Fitting a nanobody to a helical surface of a STAS domain

A protein surface rich in leucine, isoleucine and valine offers few side chains for hydrogen bonding. A binder has to cover it with complementary shapes, while accommodating the polar groups and exposed backbone scattered among them. One such site lies on the helices and adjoining loops of a STAS domain-containing protein from Mycobacteriaceae, and the binder here is a nanobody of 117 residues. All structures are computed, and each outcome is judged from the modelled interface, not measured.

Target sequence: MTTPLTVQTRREEDTVVLEAVGEIDASNVSRFAEALDTATSQATDKLVVDLSAVEYLDSAAINVLVPHAESLHIVANPLLLRAFQVSGLAALARIDEAARDGNH

Starting nanobody: EVQLVESGGGLVQTGGSLRLSCTASGSIFGFLFVGWYRQVPGTQYELVAGIFNGGYTAYEDSVKGRFTISRDNAKNTLYLQMNSLKPEDTGMYYCAGLKDIWSDPSWGQGTQVTVSS

In silico complex, binder last:
């Protein structure tokens, strides 16, 4: 049984965005890795990795992100922020908390 | 449960060097991320340098070019070579390792580094 994960690449103006929805774990991380490799090759500068709709990832996902990290701008679901900090990924990649739609 | 033991701290003059060691009771390569953190009393812990399982390294901006992190697999030891030391590098240095991103890190007891002008 494979954990549900949707990955799509889109372009916002001149920026390539890899969007993931669901959870990333060892059962599906190869799909995420393949999509990440492809999206990185399409980006001319930093790749935006939109993880705002990802509520869980494990160490396998971190291992896939690390080789690309200095070229990534990660938009993170608030649930993931501690994991990025304690795993050291935040020292390599630009990580912003996902924006919320609101007056503030 | 993996235990981490630091050594190599001390008092050194500005411009001097120190080499910190962190010996693990298990494999130093068994961590997703292992590194050095420092704290000045009354402040939060700051990552100084770390190394990921696959060998990628991360450094705090203020130490880049001056500090070098490395691992010795045969000795299960993490090293921090600290060159061109400055008074602002003064603090308690801790070795810490994370095996799983949702678990708590393992921490050493710390080693004091004091850099005098």
């Amino acid at each position: 049984m494979t954990t549900p994960l949707t990955v799509q690449t889109r372009r916002e103006e001149d920026t390539v965005v890899l969007e993931a929805v669901g959870e990333i774990d060892a059962s599906n991380v190869s799909r995420f890795a393949e999509a990440l490799d492809t999206a990185t090759s399409q980006a001319t500068d930093k790749l935006v990795v939109d993880l705002s709709a990802v509520e869980y990832l494990d160490s396998a996902a971190i291992n896939v992100l690390v080789p690309h990290a200095e070229s990534l701008h990660i938009v993170a679901n608030p649930l993931l922020l501690r994991a990025f900090q304690v795993s050291g990924l935040a020292a390599l990649a630009r990580i912003d908390e996902a924006a919320r739609d609101g007056n503030h | 449960e993996v235990q981490l033991v630091e050594s190599g701290g001390g008092l050194v003059q500005t411009g001097g060097s120190l080499r910190l060691s962190c010996t693990a009771s298990g494999s130093i390569f068994g961590f997703l991320f292992v590194g050095w953190y420092r704290q000045v009393p009354g402040t939060q812990y700051e990552l100084v340098a770390g190394i990921f399982n696959g060998g990628y390294t991360a450094y705090e901006d203020s130490v880049k070019g001056r500090f070098t992190i490395s691992r010795d697999n045969a000795k299960n030891t993490l090293y921090l070579q600290m060159n061109s030391l400055k008074p602002e590098d003064t603090g308690m240095y801790y070795c810490a390792g994370l095996k799983d991103i949702w678990s708590d890190p393992s921490w050493g007891q710390g080693t004091q580094v004091t850099v005098s002008s």

Residues are numbered sequentially along each chain, not by an antibody convention. In the nanobody's CDR1, L32 lies against target S59 and I62, and F33 covers target S87 and G88. CDR2 places F52, Y56 and A58 along a patch that includes target V66 and L92. In CDR3, L98 meets target V86 and S87, I101 and W102 reach the region around target L57 and A83, and D104 forms a salt bridge with target R82. Each mutant is made from the working design, the best so far, and compared with it.

The mutant combining G54V and Y56V in CDR2 is predicted to boost binding. Glycine 54 has no lasting contact, whereas valine there reaches target N63 and V66. At binder position 56, the smaller valine keeps the tyrosine's contact with target V66 but gives up P67. Fresh nonpolar contact around V66 may explain the gain, although the two contributions cannot be separated. Both substitutions enter the working design.

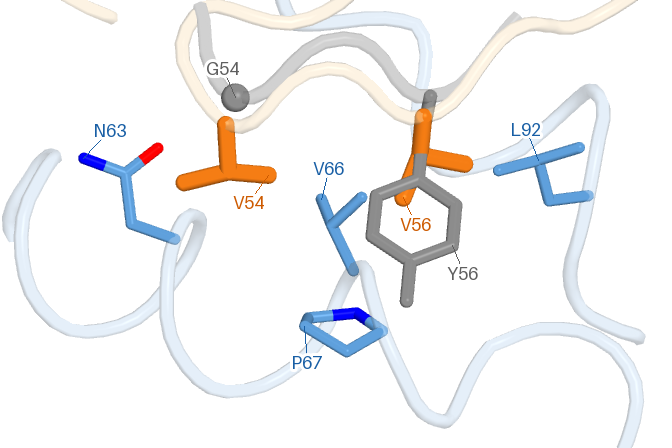
G54V and Y56V are shown near target N63, V66, P67 and L92, with old side chains in gray, new ones in orange and target residues in blue. Throughout, dashed lines are the polar contacts of just the one model drawn; the text counts only contacts that most of the models share.

With L32N in CDR1, predicted affinity decreases sharply. Asparagine still touches target S59 and gains a hydrogen bond to N63, but it loses the leucine's contact with I62. Binder F52 also picks up target I62 and S87 while leaving L89. The new hydrogen bond seems a poor exchange for a hydrocarbon side chain against I62, and L32 stays.

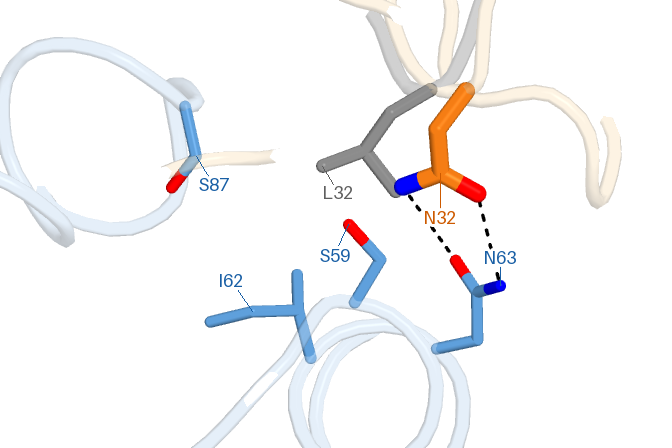
L32N is shown with target S59, I62, N63 and S87.

Pairing A58I in CDR2 with D100N in CDR3 is predicted to diminish binding. Isoleucine adds target A91 to the alanine's contact with L92, and binder W102 gains target L79. Position 100 only grazes target S59 in either form. These added contacts do not explain the decline, and neither substitution is kept.

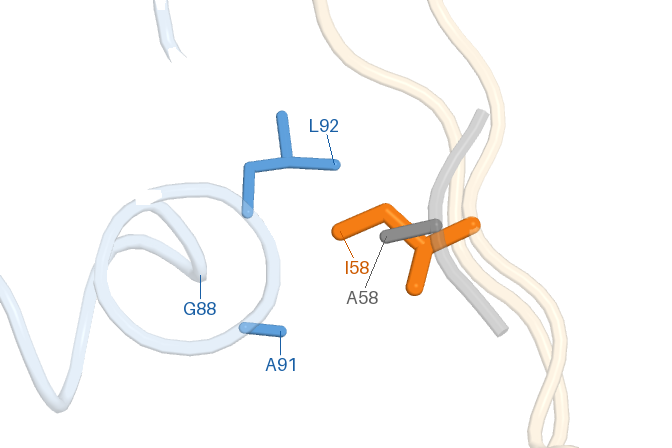
A58I is shown beside target G88, A91 and L92.

Predicted affinity decreases with F52Y in CDR2. The phenylalanine rests against target V66, G88, L89 and L92. Tyrosine keeps V66 and L92, reaches I62, and hydrogen bonds to the backbone of S87 and L89, but no longer nestles against G88 and L89. Binder Y37 gains a hydrogen bond to the target V86 backbone, while V54 loses target V66. Burying a hydroxyl may cost more in lost water and disturbed fit than these bonds return, so F52 remains.

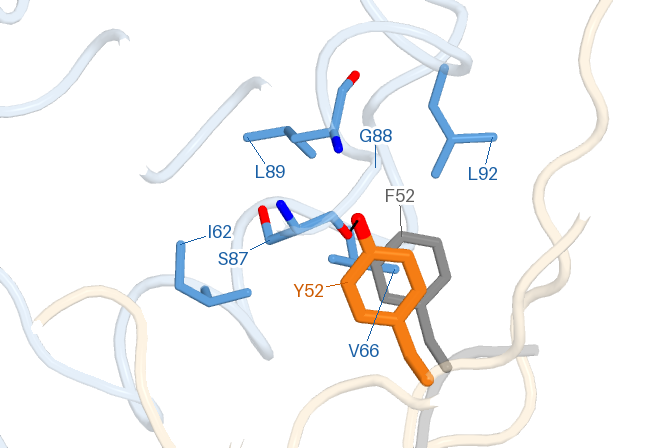
F52Y is shown among target I62, V66, S87, G88, L89 and L92.

Next door, N53Q is predicted to boost binding. Asparagine only brushes target N63, while glutamine forms a hydrogen bond with it. The extra methylene probably brings the same amide chemistry within reach of its partner, and no other contact is given up. Q53 joins the working design.

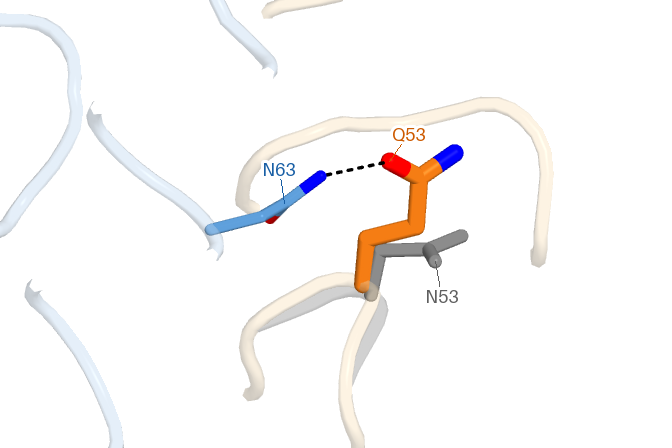
N53Q is shown with target N63.

For the mutant carrying F33A and V56I, predicted affinity decreases. Alanine in CDR1 scarcely reaches target S87, leaving behind the ring's contact with S87 and G88. Isoleucine in CDR2 keeps target V66 and adds P67, and binder F52 gains target S87. Loss of the ring is a plausible cause, but the pair does not isolate it. Both are set aside.

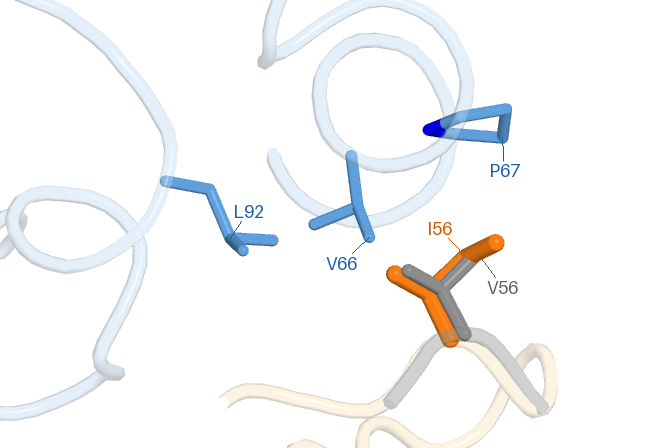
V56I is shown near target V66, P67 and L92.

L32M together with D100N is predicted to diminish binding. Methionine meets target S59 and I62 just as leucine does, and position 100 loses its faint touch on S59. Binder I101 loses target D58, while F52 gains target I62 and W102 gains L79. This mixed exchange offers no clear explanation, and the working design is unchanged.

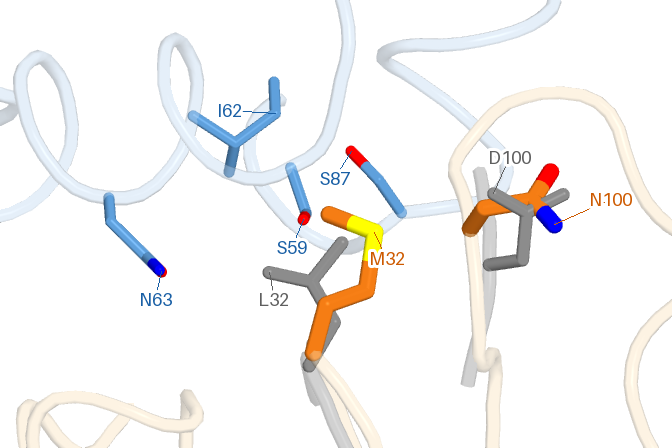
L32M and D100N are shown with target S59, I62, N63 and S87.

When V54L is combined with L98N, predicted affinity decreases. Leucine at CDR2 position 54 keeps target N63 but misses V66, despite being larger than valine. Asparagine in CDR3 keeps target V86 but loses S87, which binder L32 now touches. Either a poorer shape at 54 or a polar amide against V86 could be responsible, and the pair is dropped.

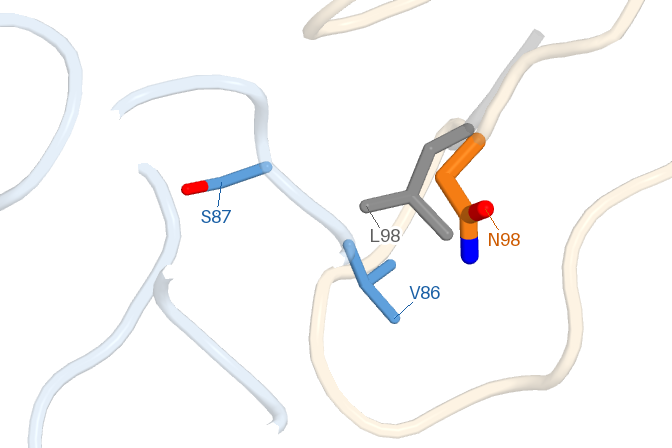
L98N is shown beside target V86 and S87.

The substitutions V56A and D104P are together predicted to diminish binding. Alanine in CDR2 is too short to do more than graze target V66, where valine makes firm contact. Proline in CDR3 removes the salt bridge to target R82 and also restricts the loop's backbone. Either change might account for the result, and neither is retained.

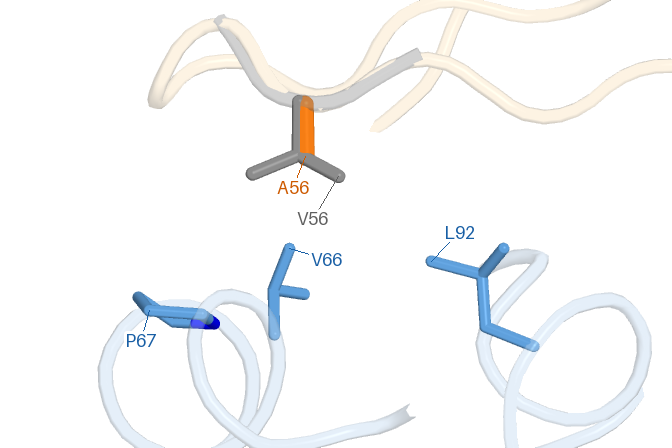
V56A is shown near target V66, P67 and L92.

Predicted affinity decreases for F52Y paired with I101N. Tyrosine hydrogen bonds to the backbone of target S87, G88 and L89. Asparagine gives up the isoleucine's contacts with target L57, D58, I62 and A83, and only skims target Y56 and S59. The nanobody shifts, bringing its Y37 and Q44 against target V86 and R82, but separating L32 from target I62, and Q53 and V54 from N63. Since F52Y is unfavorable alone, this mutant cannot establish the cost of I101N. It is discarded.

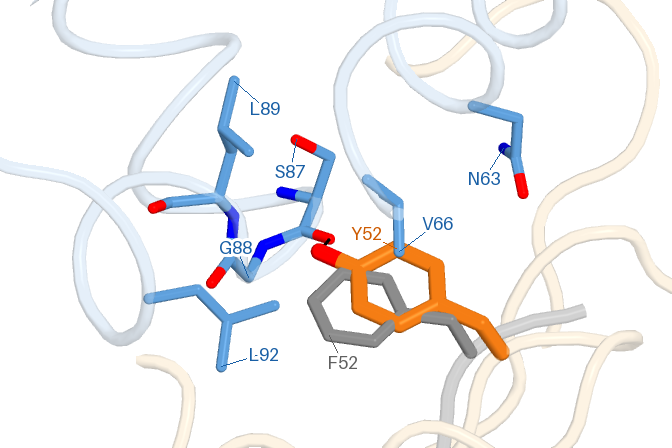
F52Y is shown with target N63, V66, S87, G88, L89 and L92.

F33L in CDR1 is predicted to diminish binding. Where phenylalanine lies against target S87 and G88, leucine makes only glancing contact with V86, S87 and G88, and binder F52 loses target L89. Nonpolar character alone appears insufficient. Glycine has no side chain to shield its backbone, and a flat ring probably covers that surface better, so F33 stays.

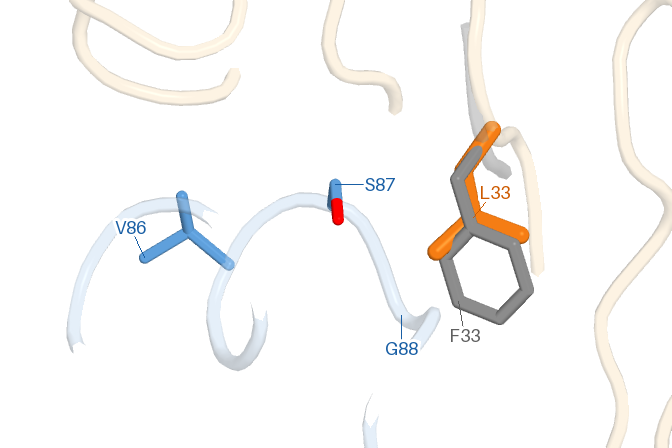
F33L is shown beside target V86, S87 and G88.

With D100K and I101L in CDR3, predicted affinity increases. Leucine preserves the isoleucine's contacts with target L57, D58, I62 and A83 and adds a hydrogen bond from its backbone to target S59, although binder W102 loses target L80. Lysine, like aspartate, only grazes S59. Moving the side-chain branch may let the loop settle more closely, and reversing a charge near the acidic target D58 may help, though no salt bridge appears. Both substitutions are carried forward, with the credit undivided.

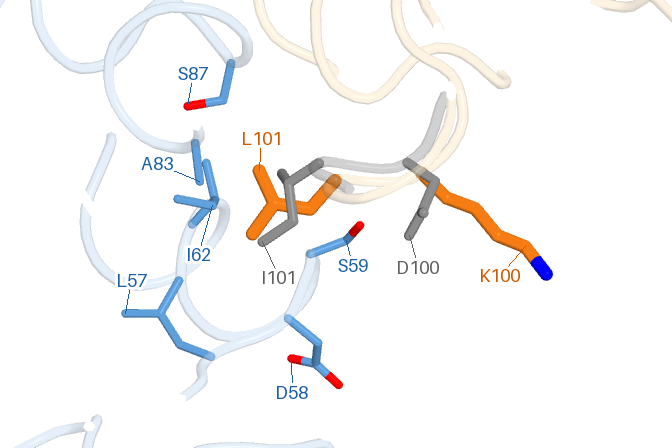
D100K and I101L are shown with target L57, D58, S59, I62, A83 and S87.

F33N is predicted to diminish binding greatly. Asparagine hydrogen bonds to the backbone of target V86 and S87 but does not replace the ring's cover over S87 and G88. Binder F52 loses target L89, and L98 loses target S87 as L101 gains it. Together with the alanine and leucine variants, this suggests that position 33 needs a broad aromatic face. The working design keeps F33.

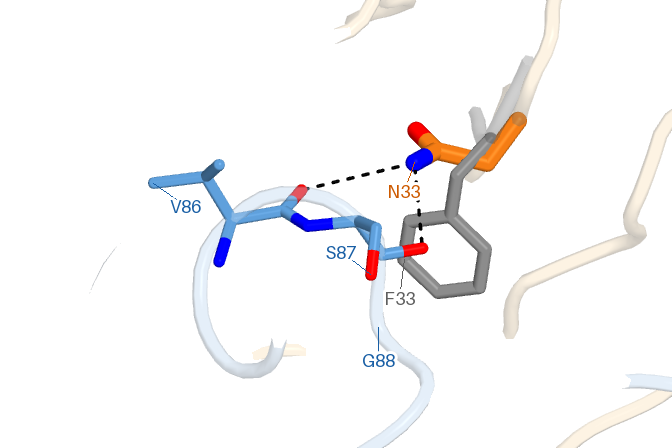
F33N is shown beside target V86, S87 and G88.

Predicted affinity decreases steeply with F52E. The mutant cannot be placed reliably on the target, so its contacts are unknown. Glutamate would remove the ring from among target V66, L89 and L92 and put a charge in its place. Burying a carboxylate among hydrocarbons is costly, which is a likely reason for the result. The substitution is rejected.

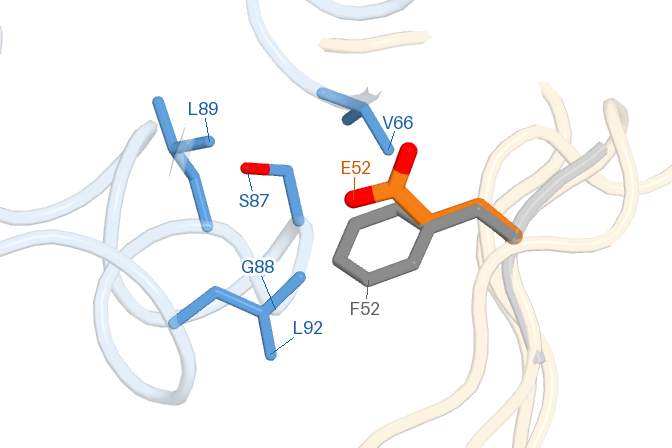
F52E is shown with target V66, S87, G88, L89 and L92, with the mutant laid onto the earlier design's pose.

Combining L32Y with V54T is predicted to diminish binding substantially. Tyrosine keeps target S59 and I62 and adds S87. Threonine, which swaps one of valine's methyl groups for a hydroxyl, keeps target N63 but loses V66. Binder Y37 and F52 gain contacts, while L101 loses its backbone hydrogen bond to target S59. Crowding at 32 or polarity at 54 could contribute, and neither change is adopted.

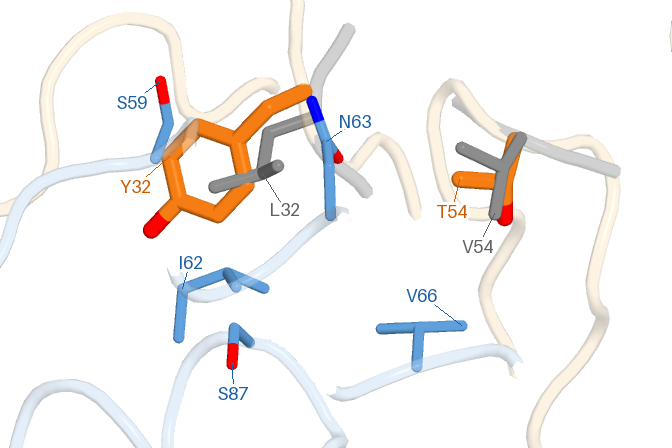
L32Y and V54T are shown with target S59, I62, N63, V66 and S87.

For F52L with V56L, predicted affinity decreases by a wide margin. Both CDR2 positions adjoin target V66 in the working design, and F52 also reaches G88, L89 and L92. The mutant's placement is too uncertain to describe new contacts. Both side chains remain nonpolar, so altered shape is a reasonable suspect. The pair is not kept.

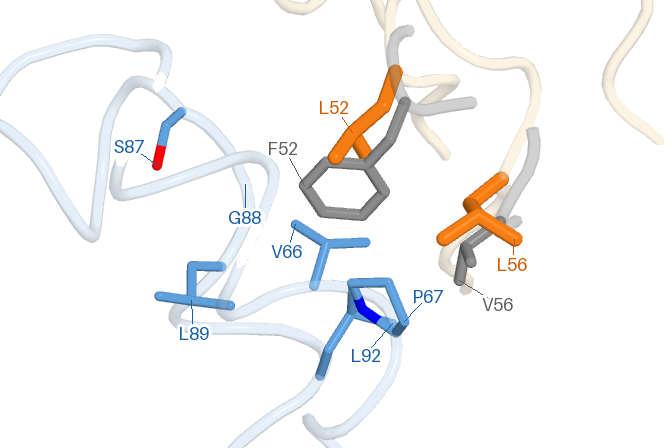
F52L and V56L are shown with target V66, P67, S87, G88, L89 and L92.

The mutant bearing F52L and W102R is predicted to diminish binding severely, and it too has no dependable bound arrangement. In the working design, W102 lies against target Y56 and A83 and hydrogen bonds to the L57 backbone. Arginine can donate hydrogen bonds but replaces the broad indole with a flexible, charged chain. Because F52 is lost as well, the cost of W102R alone is unknown. Both aromatic residues stay.

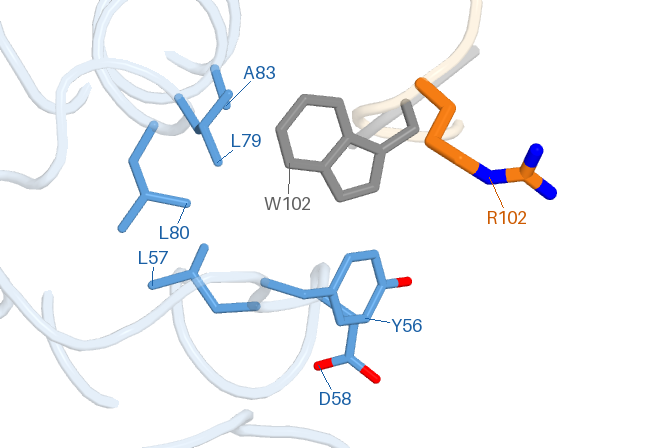
W102R is shown with target Y56, L57, D58, L79, L80 and A83, with the mutant laid onto the earlier design's pose.

L101N brings a large decrease in predicted affinity. The leucine's contacts with target L57, D58, I62 and A83 disappear along with its backbone hydrogen bond, leaving a faint touch on S59. The nanobody shifts, and although new hydrogen bonds form elsewhere, binder L32 loses target I62, F52 loses L89, and Q53 loses its bond to N63. As asparagine accompanies a shift both times it appears here, a nonpolar residue at 101 probably anchors the whole interface. L101 remains.

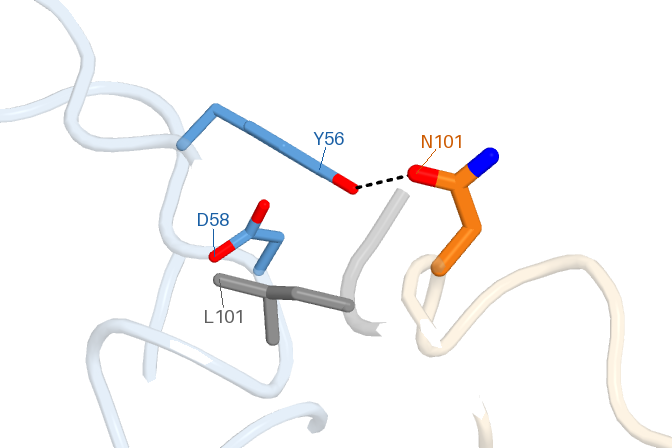
L101N is shown near target Y56 and D58, with the old binder laid onto the new pose.

P105L in CDR3 leaves predicted affinity essentially unchanged. Proline only brushes target V86, whereas leucine settles against it. The added contact brings no evident benefit, perhaps because freeing the proline's backbone offsets it, and the working design keeps P105.

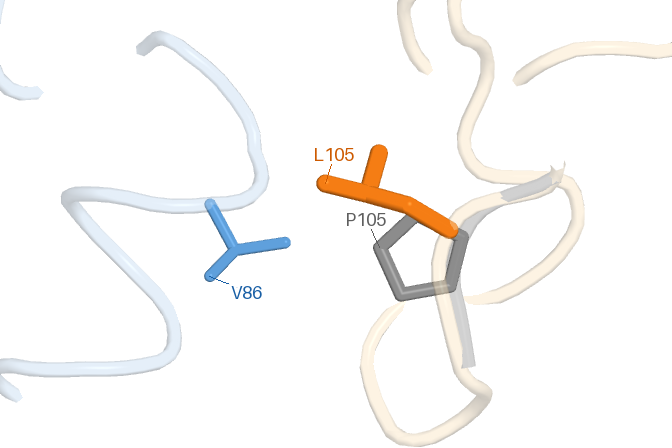
P105L is shown with target V86.

The best design overall carries N53Q, G54V, Y56V, D100K and I101L. Its predicted affinity is far higher than that of the starting nanobody, and its interface is modelled with confidence.

Final nanobody: EVQLVESGGGLVQTGGSLRLSCTASGSIFGFLFVGWYRQVPGTQYELVAGIFQVGVTAYEDSVKGRFTISRDNAKNTLYLQMNSLKPEDTGMYYCAGLKKLWSDPSWGQGTQVTVSS

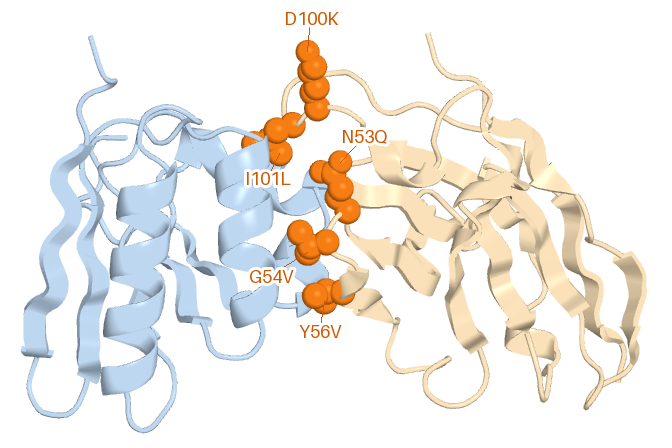
The final complex is shown with the target in pale blue, the binder in pale orange, and side chains that differ from the start as orange spheres.

Against this target, the predictions favor a closely fitted nonpolar core. They favor phenylalanine at binder position 52, among target V66, L89 and L92, and at 33, over target S87 and G88. They also favor leucine at 32 against target I62, and a branched hydrocarbon at 101 between target L57, I62 and A83. Valines at binder positions 54 and 56 flank target V66, while binder L98 and W102 complete the interface, though these four positions are tested only in combinations.

Polar groups are favored where they add to this core without displacing it, as binder Q53 does with target N63. The predictions argue against asparagine at 32, 33 or 101, a hydroxyl or charge at 52, and smaller side chains at 33. New hydrogen bonds repeatedly fail to compensate for lost nonpolar contact, so the modelled site favors keeping that contact first and adding polar partners around it.